# Antibody variants against a Bdellovibrio putative cation-transporting ATPase

The target, from a putative cation-transporting ATPase of Bdellovibrio: MKKLLAVTALLLSQTALAETITYEVEGMHCGSCAKSIKAQVCKMDGLEKCDVTVGKVIVSPKAGSTISQDQIQAAISKAGEYKIINSSKSK

The starting antibody Fv, numbered sequentially along each chain: VH: EVQLVQSGAEVKKPGSSVKVSCKASGYTFTKYDIHWVRQAPGQGLEWIGEIITVMGYTKYNQKFKDRATLTVDKSTSTAYMELSSLRSEDTAVYYCARLVIISGGPILDVWGQGTLVTVSS VL: DIQMTQSPSSVSASVGDRVTITCKASQSVDDFLAWYQQKPGKSPKLLIYKFVGPQSGVPSRFSDSGSGTDFTLTISSLQPEDFATYFCQQTYGFPITFGGGTKVEIK

The predicted pose of the binder on its target:
Amino acid sequence: MKKLLAVTALLLSQTALAETITYEVEGMHCGSCAKSIKAQVCKMDGLEKCDVTVGKVIVSPKAGSTISQDQIQAAISKAGEYKIINSSKSK
Amino acid sequence: EVQLVQSGAEVKKPGSSVKVSCKASGYTFTKYDIHWVRQAPGQGLEWIGEIITVMGYTKYNQKFKDRATLTVDKSTSTAYMELSSLRSEDTAVYYCARLVIISGGPILDVWGQGTLVTVSS
Amino acid sequence: DIQMTQSPSSVSASVGDRVTITCKASQSVDDFLAWYQQKPGKSPKLLIYKFVGPQSGVPSRFSDSGSGTDFTLTISSLQPEDFATYFCQQTYGFPITFGGGTKVEIK
Repeated sequence: MKKLLAVTALLLSQTALAETITYEVEGMHCGSCAKSIKAQVCKMDGLEKCDVTVGKVIVSPKAGSTISQDQIQAAISKAGEYKIINSSKSK
Repeated sequence: EVQLVQSGAEVKKPGSSVKVSCKASGYTFTKYDIHWVRQAPGQGLEWIGEIITVMGYTKYNQKFKDRATLTVDKSTSTAYMELSSLRSEDTAVYYCARLVIISGGPILDVWGQGTLVTVSS
Repeated sequence: DIQMTQSPSSVSASVGDRVTITCKASQSVDDFLAWYQQKPGKSPKLLIYKFVGPQSGVPSRFSDSGSGTDFTLTISSLQPEDFATYFCQQTYGFPITFGGGTKVEIK
């Protein structure tokens, strides 16, 4: 009985902390630039939300998943010479 | 106040080079990129290229790739455009402009006053 | 390169008239289109960007419409201070390209 409450609390903590990460991406200064980056980033596994607008990559990981900045940068780099220069978190 | 102040007008001979300066003030220079655009007399606007001020990376309109060089001096918050092998058709007003991204779209929100470059024999 | 074809090249109109300027892209630029106003001897000034609408301080008589390849700038009631040349600009693809301009003259 007490072990079940601990597991439930852990699961609720994970699902309640799903956050949106916004990456600022240098070099993404055109509409087609954003589309190319979106095609590479938003096909990654482990994302609940994924959007790309000019200058920004906006992702939310699935519950229990983490997505590192290095993984996002690797996906971005498949679309061209683009570099993450900042990140911020929001709900 | 955000400002871009350019160097003064120049008269050049064919085959020479010109270097136009663009000094930024009122904002953090390396947070925004600089674009260069020209306007020949009686004609529209023509994009020359961009420079990513924080990194010095450049992208050029293919038309100018072999003759244009964009640079920055971060210590003085100044961007430069050099155009070599000048011809009479390079006679134009040259503008620098700051790129900003608003609501997911890139725009040129602040422009320098322009630098007239006249190429005459 | 994405060609931006602007028409008319000039228009002569009276104060109070409705003026319509069109800009056509050689391929879709989605909503990545901006309008600039340039008065004689001055730098271009951003007037409207499609995603945001009119910039702060832009009179409400200026509006835009369109998406993809066909875009329109409308001045609903022309004023004397609207004498200028207007340019469209696409930012969908490099190189960035501009329309040829429309000179608006007040009769």

Every structure here is a computed prediction, and every effect is calculated from its interface rather than measured.

## Mutant 1

Problem: Heavy-chain I101 rests against target V54. What does I101->W do?

Solution: It is predicted to weaken binding greatly, so the starting design stays. No reliable pose emerges; tryptophan may be too bulky here.

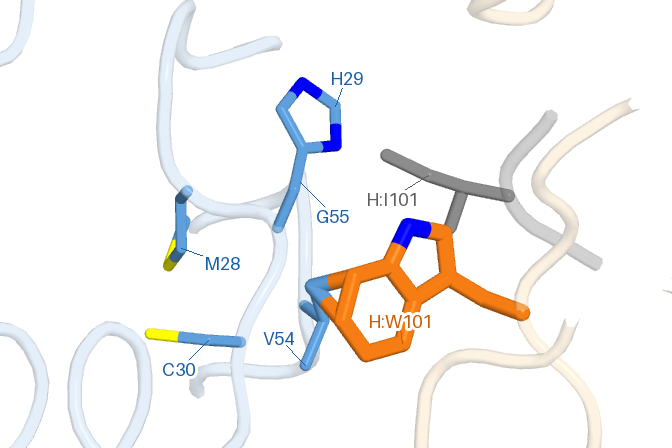
Heavy-chain I101->W, with the old side chain gray, the new one orange, and target residues including H29 and V54 blue. Here and below, any dashes link polar atoms that lie close in one sampled model; the text goes by what most predictions agree on, which may be fewer bonds.

## Mutant 2

Problem: Light-chain T91 shares a backbone hydrogen bond with target G31. How does T91->K fare?

Solution: Binding is predicted to weaken. The pose is uncertain, but lysine's length or positive charge may fit poorly.

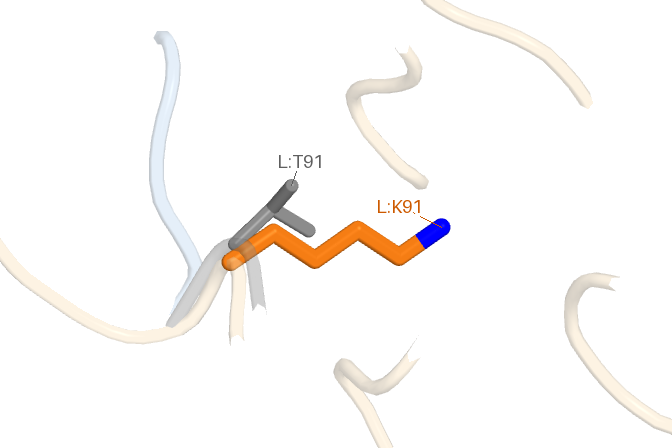
Light-chain T91->K, with no target residue near enough to show.

## Mutant 3

Problem: Heavy-chain M55 lies against target K83. What follows from M55->R?

Solution: The replacement is predicted to strengthen binding and is kept. Arginine still touches K83 and adds packing and a salt bridge with target E26, the likely source of the gain. Heavy-chain D33 also no longer sits close to the like-charged E26.

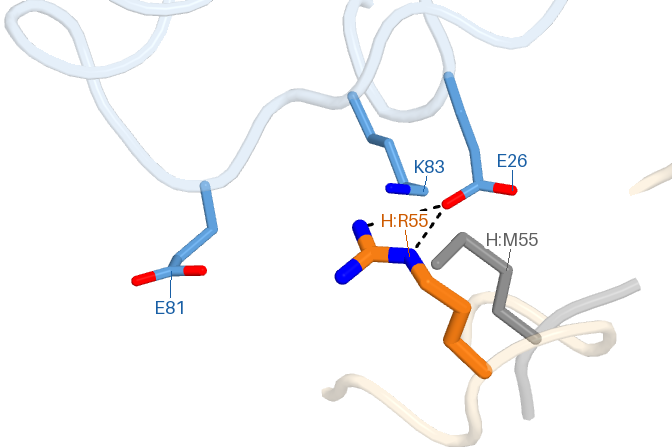
Heavy-chain M55->R beside target E26, E81 and K83.

## Mutant 4

Problem: Heavy-chain L99 contacts target H29. What about L99->Q?

Solution: Glutamine is predicted to weaken binding sharply. The pose becomes doubtful, perhaps because H29 needs a nonpolar surface here.

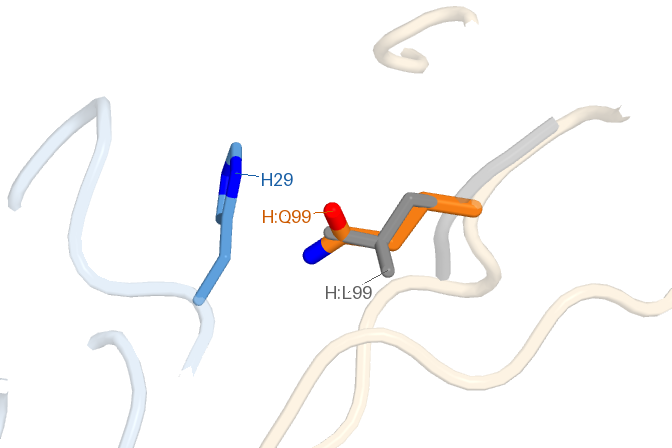
Heavy-chain L99->Q near target H29, overlaid on the earlier pose.

## Mutant 5

Problem: Light-chain F94 covers target H29, C30 and C33. What happens with F94->N?

Solution: Predicted binding weakens. Asparagine keeps no consistent target contact, probably being too small and polar to replace the ring.

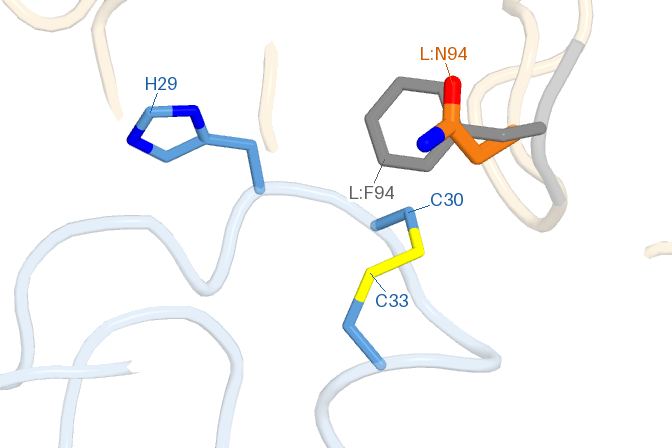
Light-chain F94->N beside target H29, C30 and C33.

## Mutant 6

Problem: Heavy-chain I52 touches target E26, heavy-chain I102 has no consistent contact, and heavy-chain P106 meets target H29 and V54. What does I52->D + I102->Y + P106->G do?

Solution: Together they are predicted to weaken binding greatly, leaving the pose unresolved. Aspartate may repel E26 and glycine may loosen the loop, but this mutant cannot separate the causes.

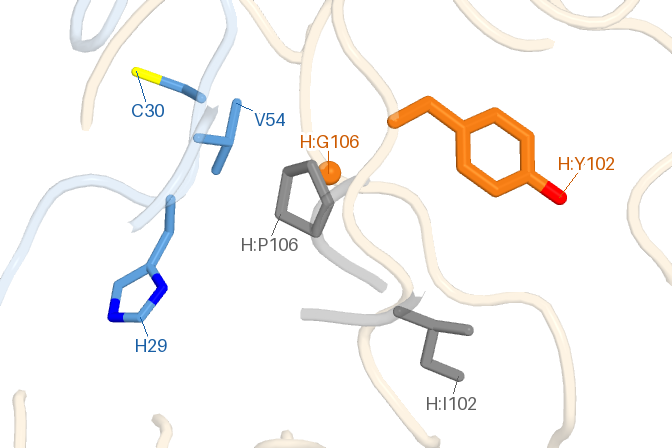
Heavy-chain P106->G + I102->Y near target H29, C30 and V54.

## Mutant 7

Problem: Light-chain F32 leans on target G31 and V54. How does F32->S compare?

Solution: Serine is predicted to weaken binding severely. No dependable pose remains, suggesting that this patch needs the ring's broad nonpolar face.

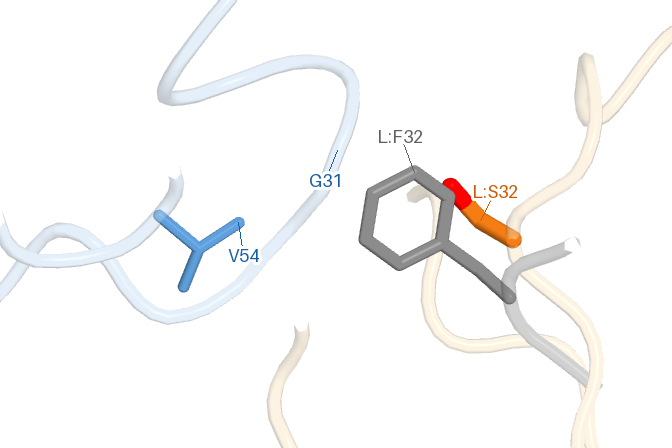
Light-chain F32->S beside target G31 and V54.

## Mutant 8

Problem: Heavy-chain D33 touches and hydrogen-bonds to target H29. Light-chain F32 meets target G31 and V54, while light-chain Y92 contacts target G31, S32 and K35, hydrogen-bonding to the first two. What comes of heavy-chain D33->H + light-chain F32->S + light-chain Y92->S?

Solution: Binding is predicted to weaken greatly, with no trustworthy pose. F32->S could suffice, given its effect alone, so the other two cannot be judged.

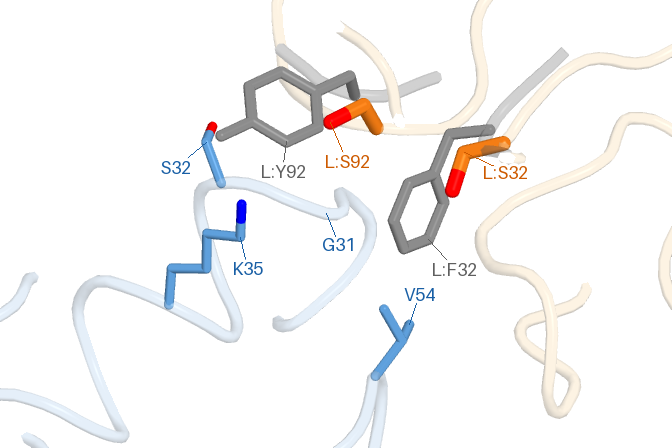
Light-chain Y92->S + F32->S near target G31, S32, K35 and V54, overlaid on the earlier pose.

## Mutant 9

Problem: Heavy-chain P106 sits against target H29 and V54. What does P106->G do alone?

Solution: It is predicted to weaken binding sharply, and the pose is unsettled. Proline probably supplies both packing surface and loop rigidity, which glycine lacks.

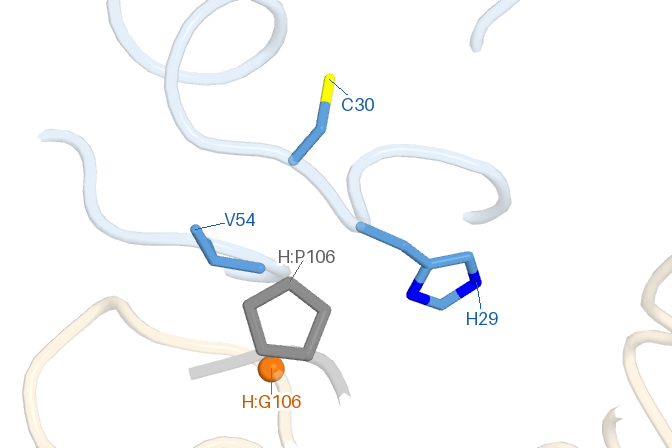
Heavy-chain P106->G beside target H29, C30 and V54.

## Mutant 10

Problem: Heavy-chain I52 and L99 touch target E26 and H29, respectively, and light-chain D30 forms a salt bridge with target K35. What about heavy-chain I52->W + heavy-chain L99->K + light-chain D30->N?

Solution: The trio is predicted to weaken binding greatly. Without a reliable pose, crowding, a buried charge and a lost salt bridge all remain possible causes.

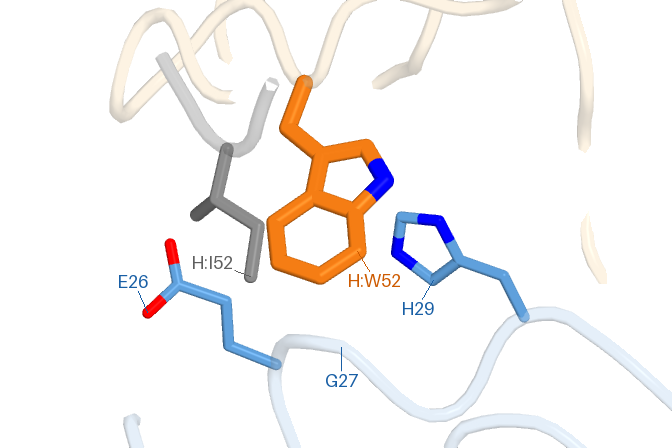
Heavy-chain I52->W near target E26, G27 and H29.

## Mutant 11

Problem: Light-chain I96 makes no consistent target contact. What happens with I96->Y?

Solution: Tyrosine is predicted to strengthen binding greatly, and joins heavy-chain R55 in the best design so far. It hydrogen-bonds to the backbone of target H29, its length and hydroxyl apparently reaching a partner that isoleucine cannot.

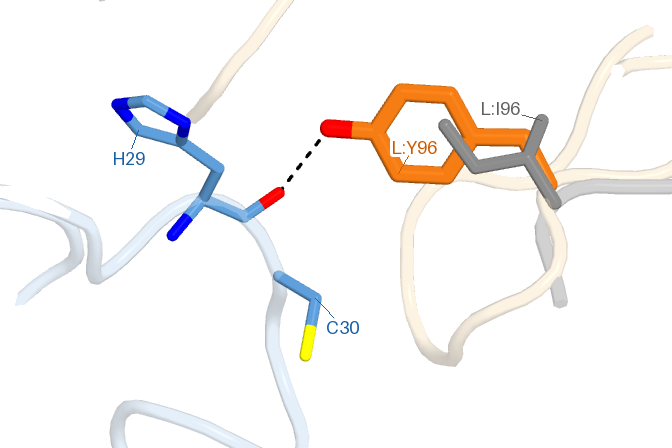
Light-chain I96->Y beside target H29 and C30.

## Mutant 12

Problem: Light-chain G93 grazes target C30 and S32. How does G93->T fare?

Solution: Predicted binding is essentially unchanged, so glycine stays. Threonine adds a hydrogen bond to target S32, perhaps only repaying the cost of displacing water.

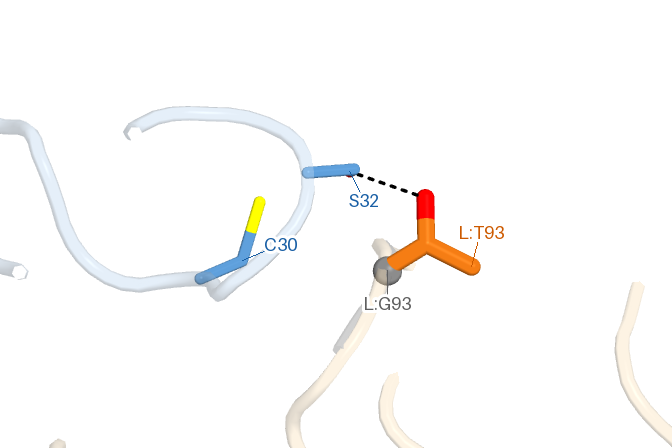
Light-chain G93->T beside target C30 and S32.

## Mutant 13

Problem: Heavy-chain D33 hydrogen-bonds to target H29, heavy-chain I101 touches target V54, and light-chain F94 covers target H29, C30 and C33. What follows from heavy-chain D33->G + heavy-chain I101->L + light-chain F94->L?

Solution: This mutant is predicted to weaken binding severely. The glycine loses H29, light-chain L94 only brushes C30, and heavy-chain P106 leaves target V54. These losses seemingly outweigh new contacts, including heavy-chain L101 and I52 against H29, though no single replacement can be blamed.

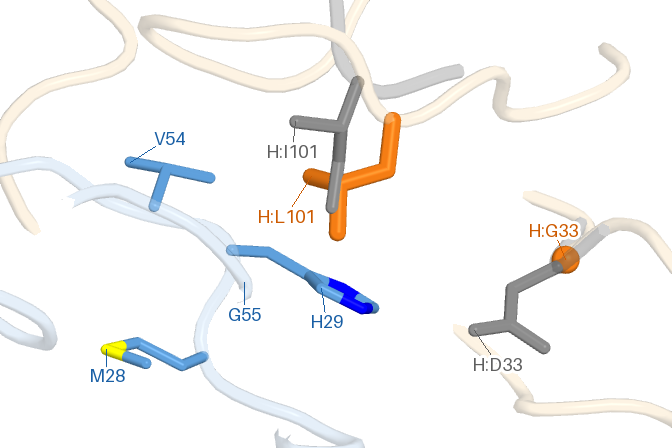
Heavy-chain I101->L + D33->G near target M28, H29, V54 and G55.

## Mutant 14

Problem: Heavy-chain G105 has no lasting target contact. What does G105->I do?

Solution: Binding is predicted to stay about level, and glycine is retained. Isoleucine finds no steady partner either, which likely explains the result.

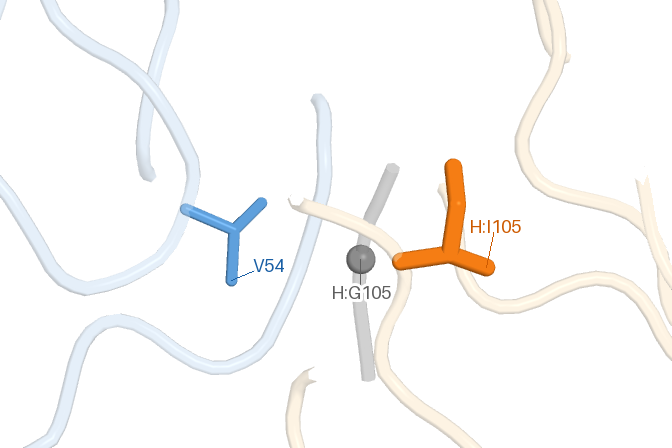
Heavy-chain G105->I near target V54.

## Mutant 15

Problem: Heavy-chain I52 touches target E26, heavy-chain R55 pairs with E26 and lies against target K83, and heavy-chain P106 meets target H29 and V54. What comes of I52->D + R55->M + P106->G?

Solution: Predicted binding weakens greatly, and no clear pose emerges. This is consistent with undoing mutant 3 while repeating mutant 9; the share of I52->D is unknown.

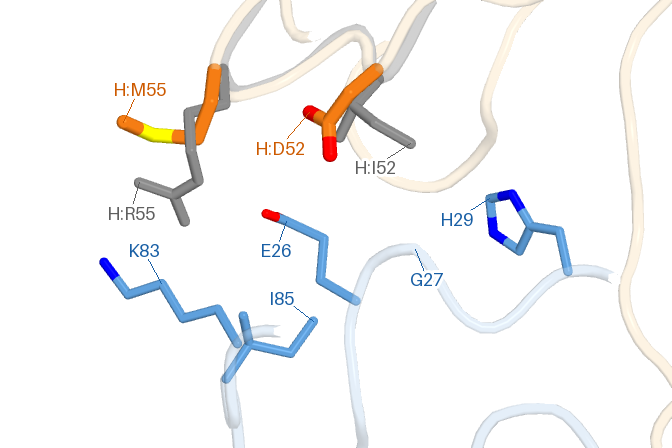
Heavy-chain I52->D + R55->M near target E26, H29 and K83, overlaid on the earlier pose.

## Mutant 16

Problem: Heavy-chain D33 hydrogen-bonds to target H29, heavy-chain V54 skims target E26, and light-chain T91 shares a backbone hydrogen bond with target G31. What about heavy-chain D33->A + heavy-chain V54->R + light-chain T91->D?

Solution: The combination is predicted to strengthen binding, and all three are kept. Heavy-chain R54 packs against E26 and forms a second salt bridge to it. Heavy-chain R55 keeps its own bridge, trading its E26 packing for a hydrogen bond to the backbone of target E81. Light-chain D91 preserves the backbone bond, while heavy-chain A33 scarcely reaches H29. The added bridge plausibly helps, but no mutant isolates it.

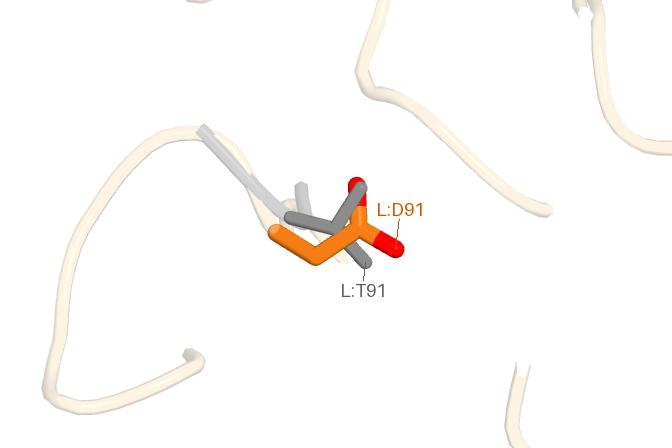
Light-chain T91->D, with no target residue near enough to show.

## Mutant 17

Problem: In the best design so far, heavy-chain I101 still touches target V54. How does I101->F compare?

Solution: Phenylalanine is predicted to weaken binding and is dropped. It reaches target H29 and G55 as well as V54, so contacts alone do not explain the loss. As with tryptophan, bulk may strain the fit.

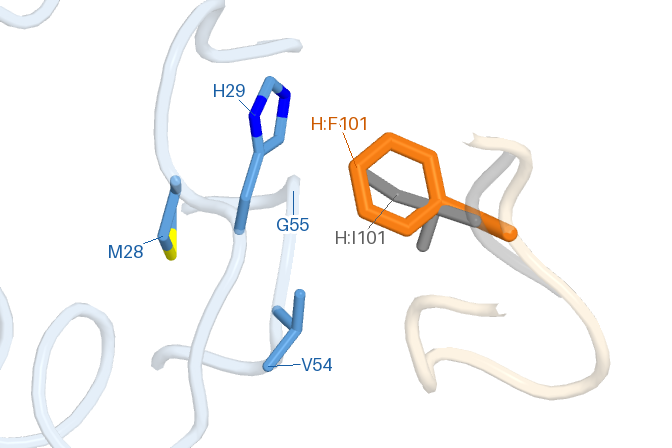
Heavy-chain I101->F beside target M28, H29, V54 and G55.

## What the predictions favor

Mutant 16 is the best overall, predicted to bind far more strongly than the start. It carries heavy-chain D33->A + V54->R + M55->R and light-chain T91->D + I96->Y.

Its sequence: VH: EVQLVQSGAEVKKPGSSVKVSCKASGYTFTKYAIHWVRQAPGQGLEWIGEIITRRGYTKYNQKFKDRATLTVDKSTSTAYMELSSLRSEDTAVYYCARLVIISGGPILDVWGQGTLVTVSS VL: DIQMTQSPSSVSASVGDRVTITCKASQSVDDFLAWYQQKPGKSPKLLIYKFVGPQSGVPSRFSDSGSGTDFTLTISSLQPEDFATYFCQQDYGFPYTFGGGTKVEIK

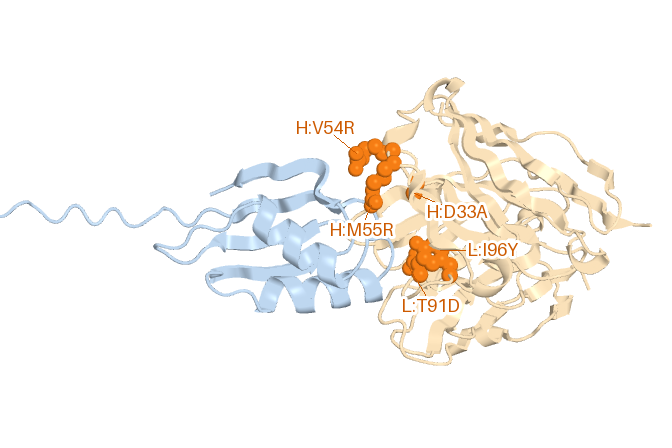
The final complex, with the target pale blue, the binder pale orange, and side chains that differ from the start as orange spheres.

The predictions favor a snug enclosure of the target's H29 to C33 stretch and its V54. That means aliphatic side chains at heavy-chain 99 and 101, proline at heavy-chain 106, and aromatic rings at light-chain 32 and 94. Hydrogen bonds anchor the stretch, from heavy-chain E50, light-chain Y92, the backbone of light-chain 91 and, notably, tyrosine at light-chain 96.

Around this core they favor complementary charge: arginine at heavy-chain 55, and probably 54, facing target E26, with light-chain D30 retained opposite target K35.

They disfavor aromatic bulk at heavy-chain 101, polar side chains at heavy-chain 99, glycine at heavy-chain 106, lysine at light-chain 91, and small polar residues at light-chain 32 and 94. An extra contact alone does not ensure stronger predicted binding.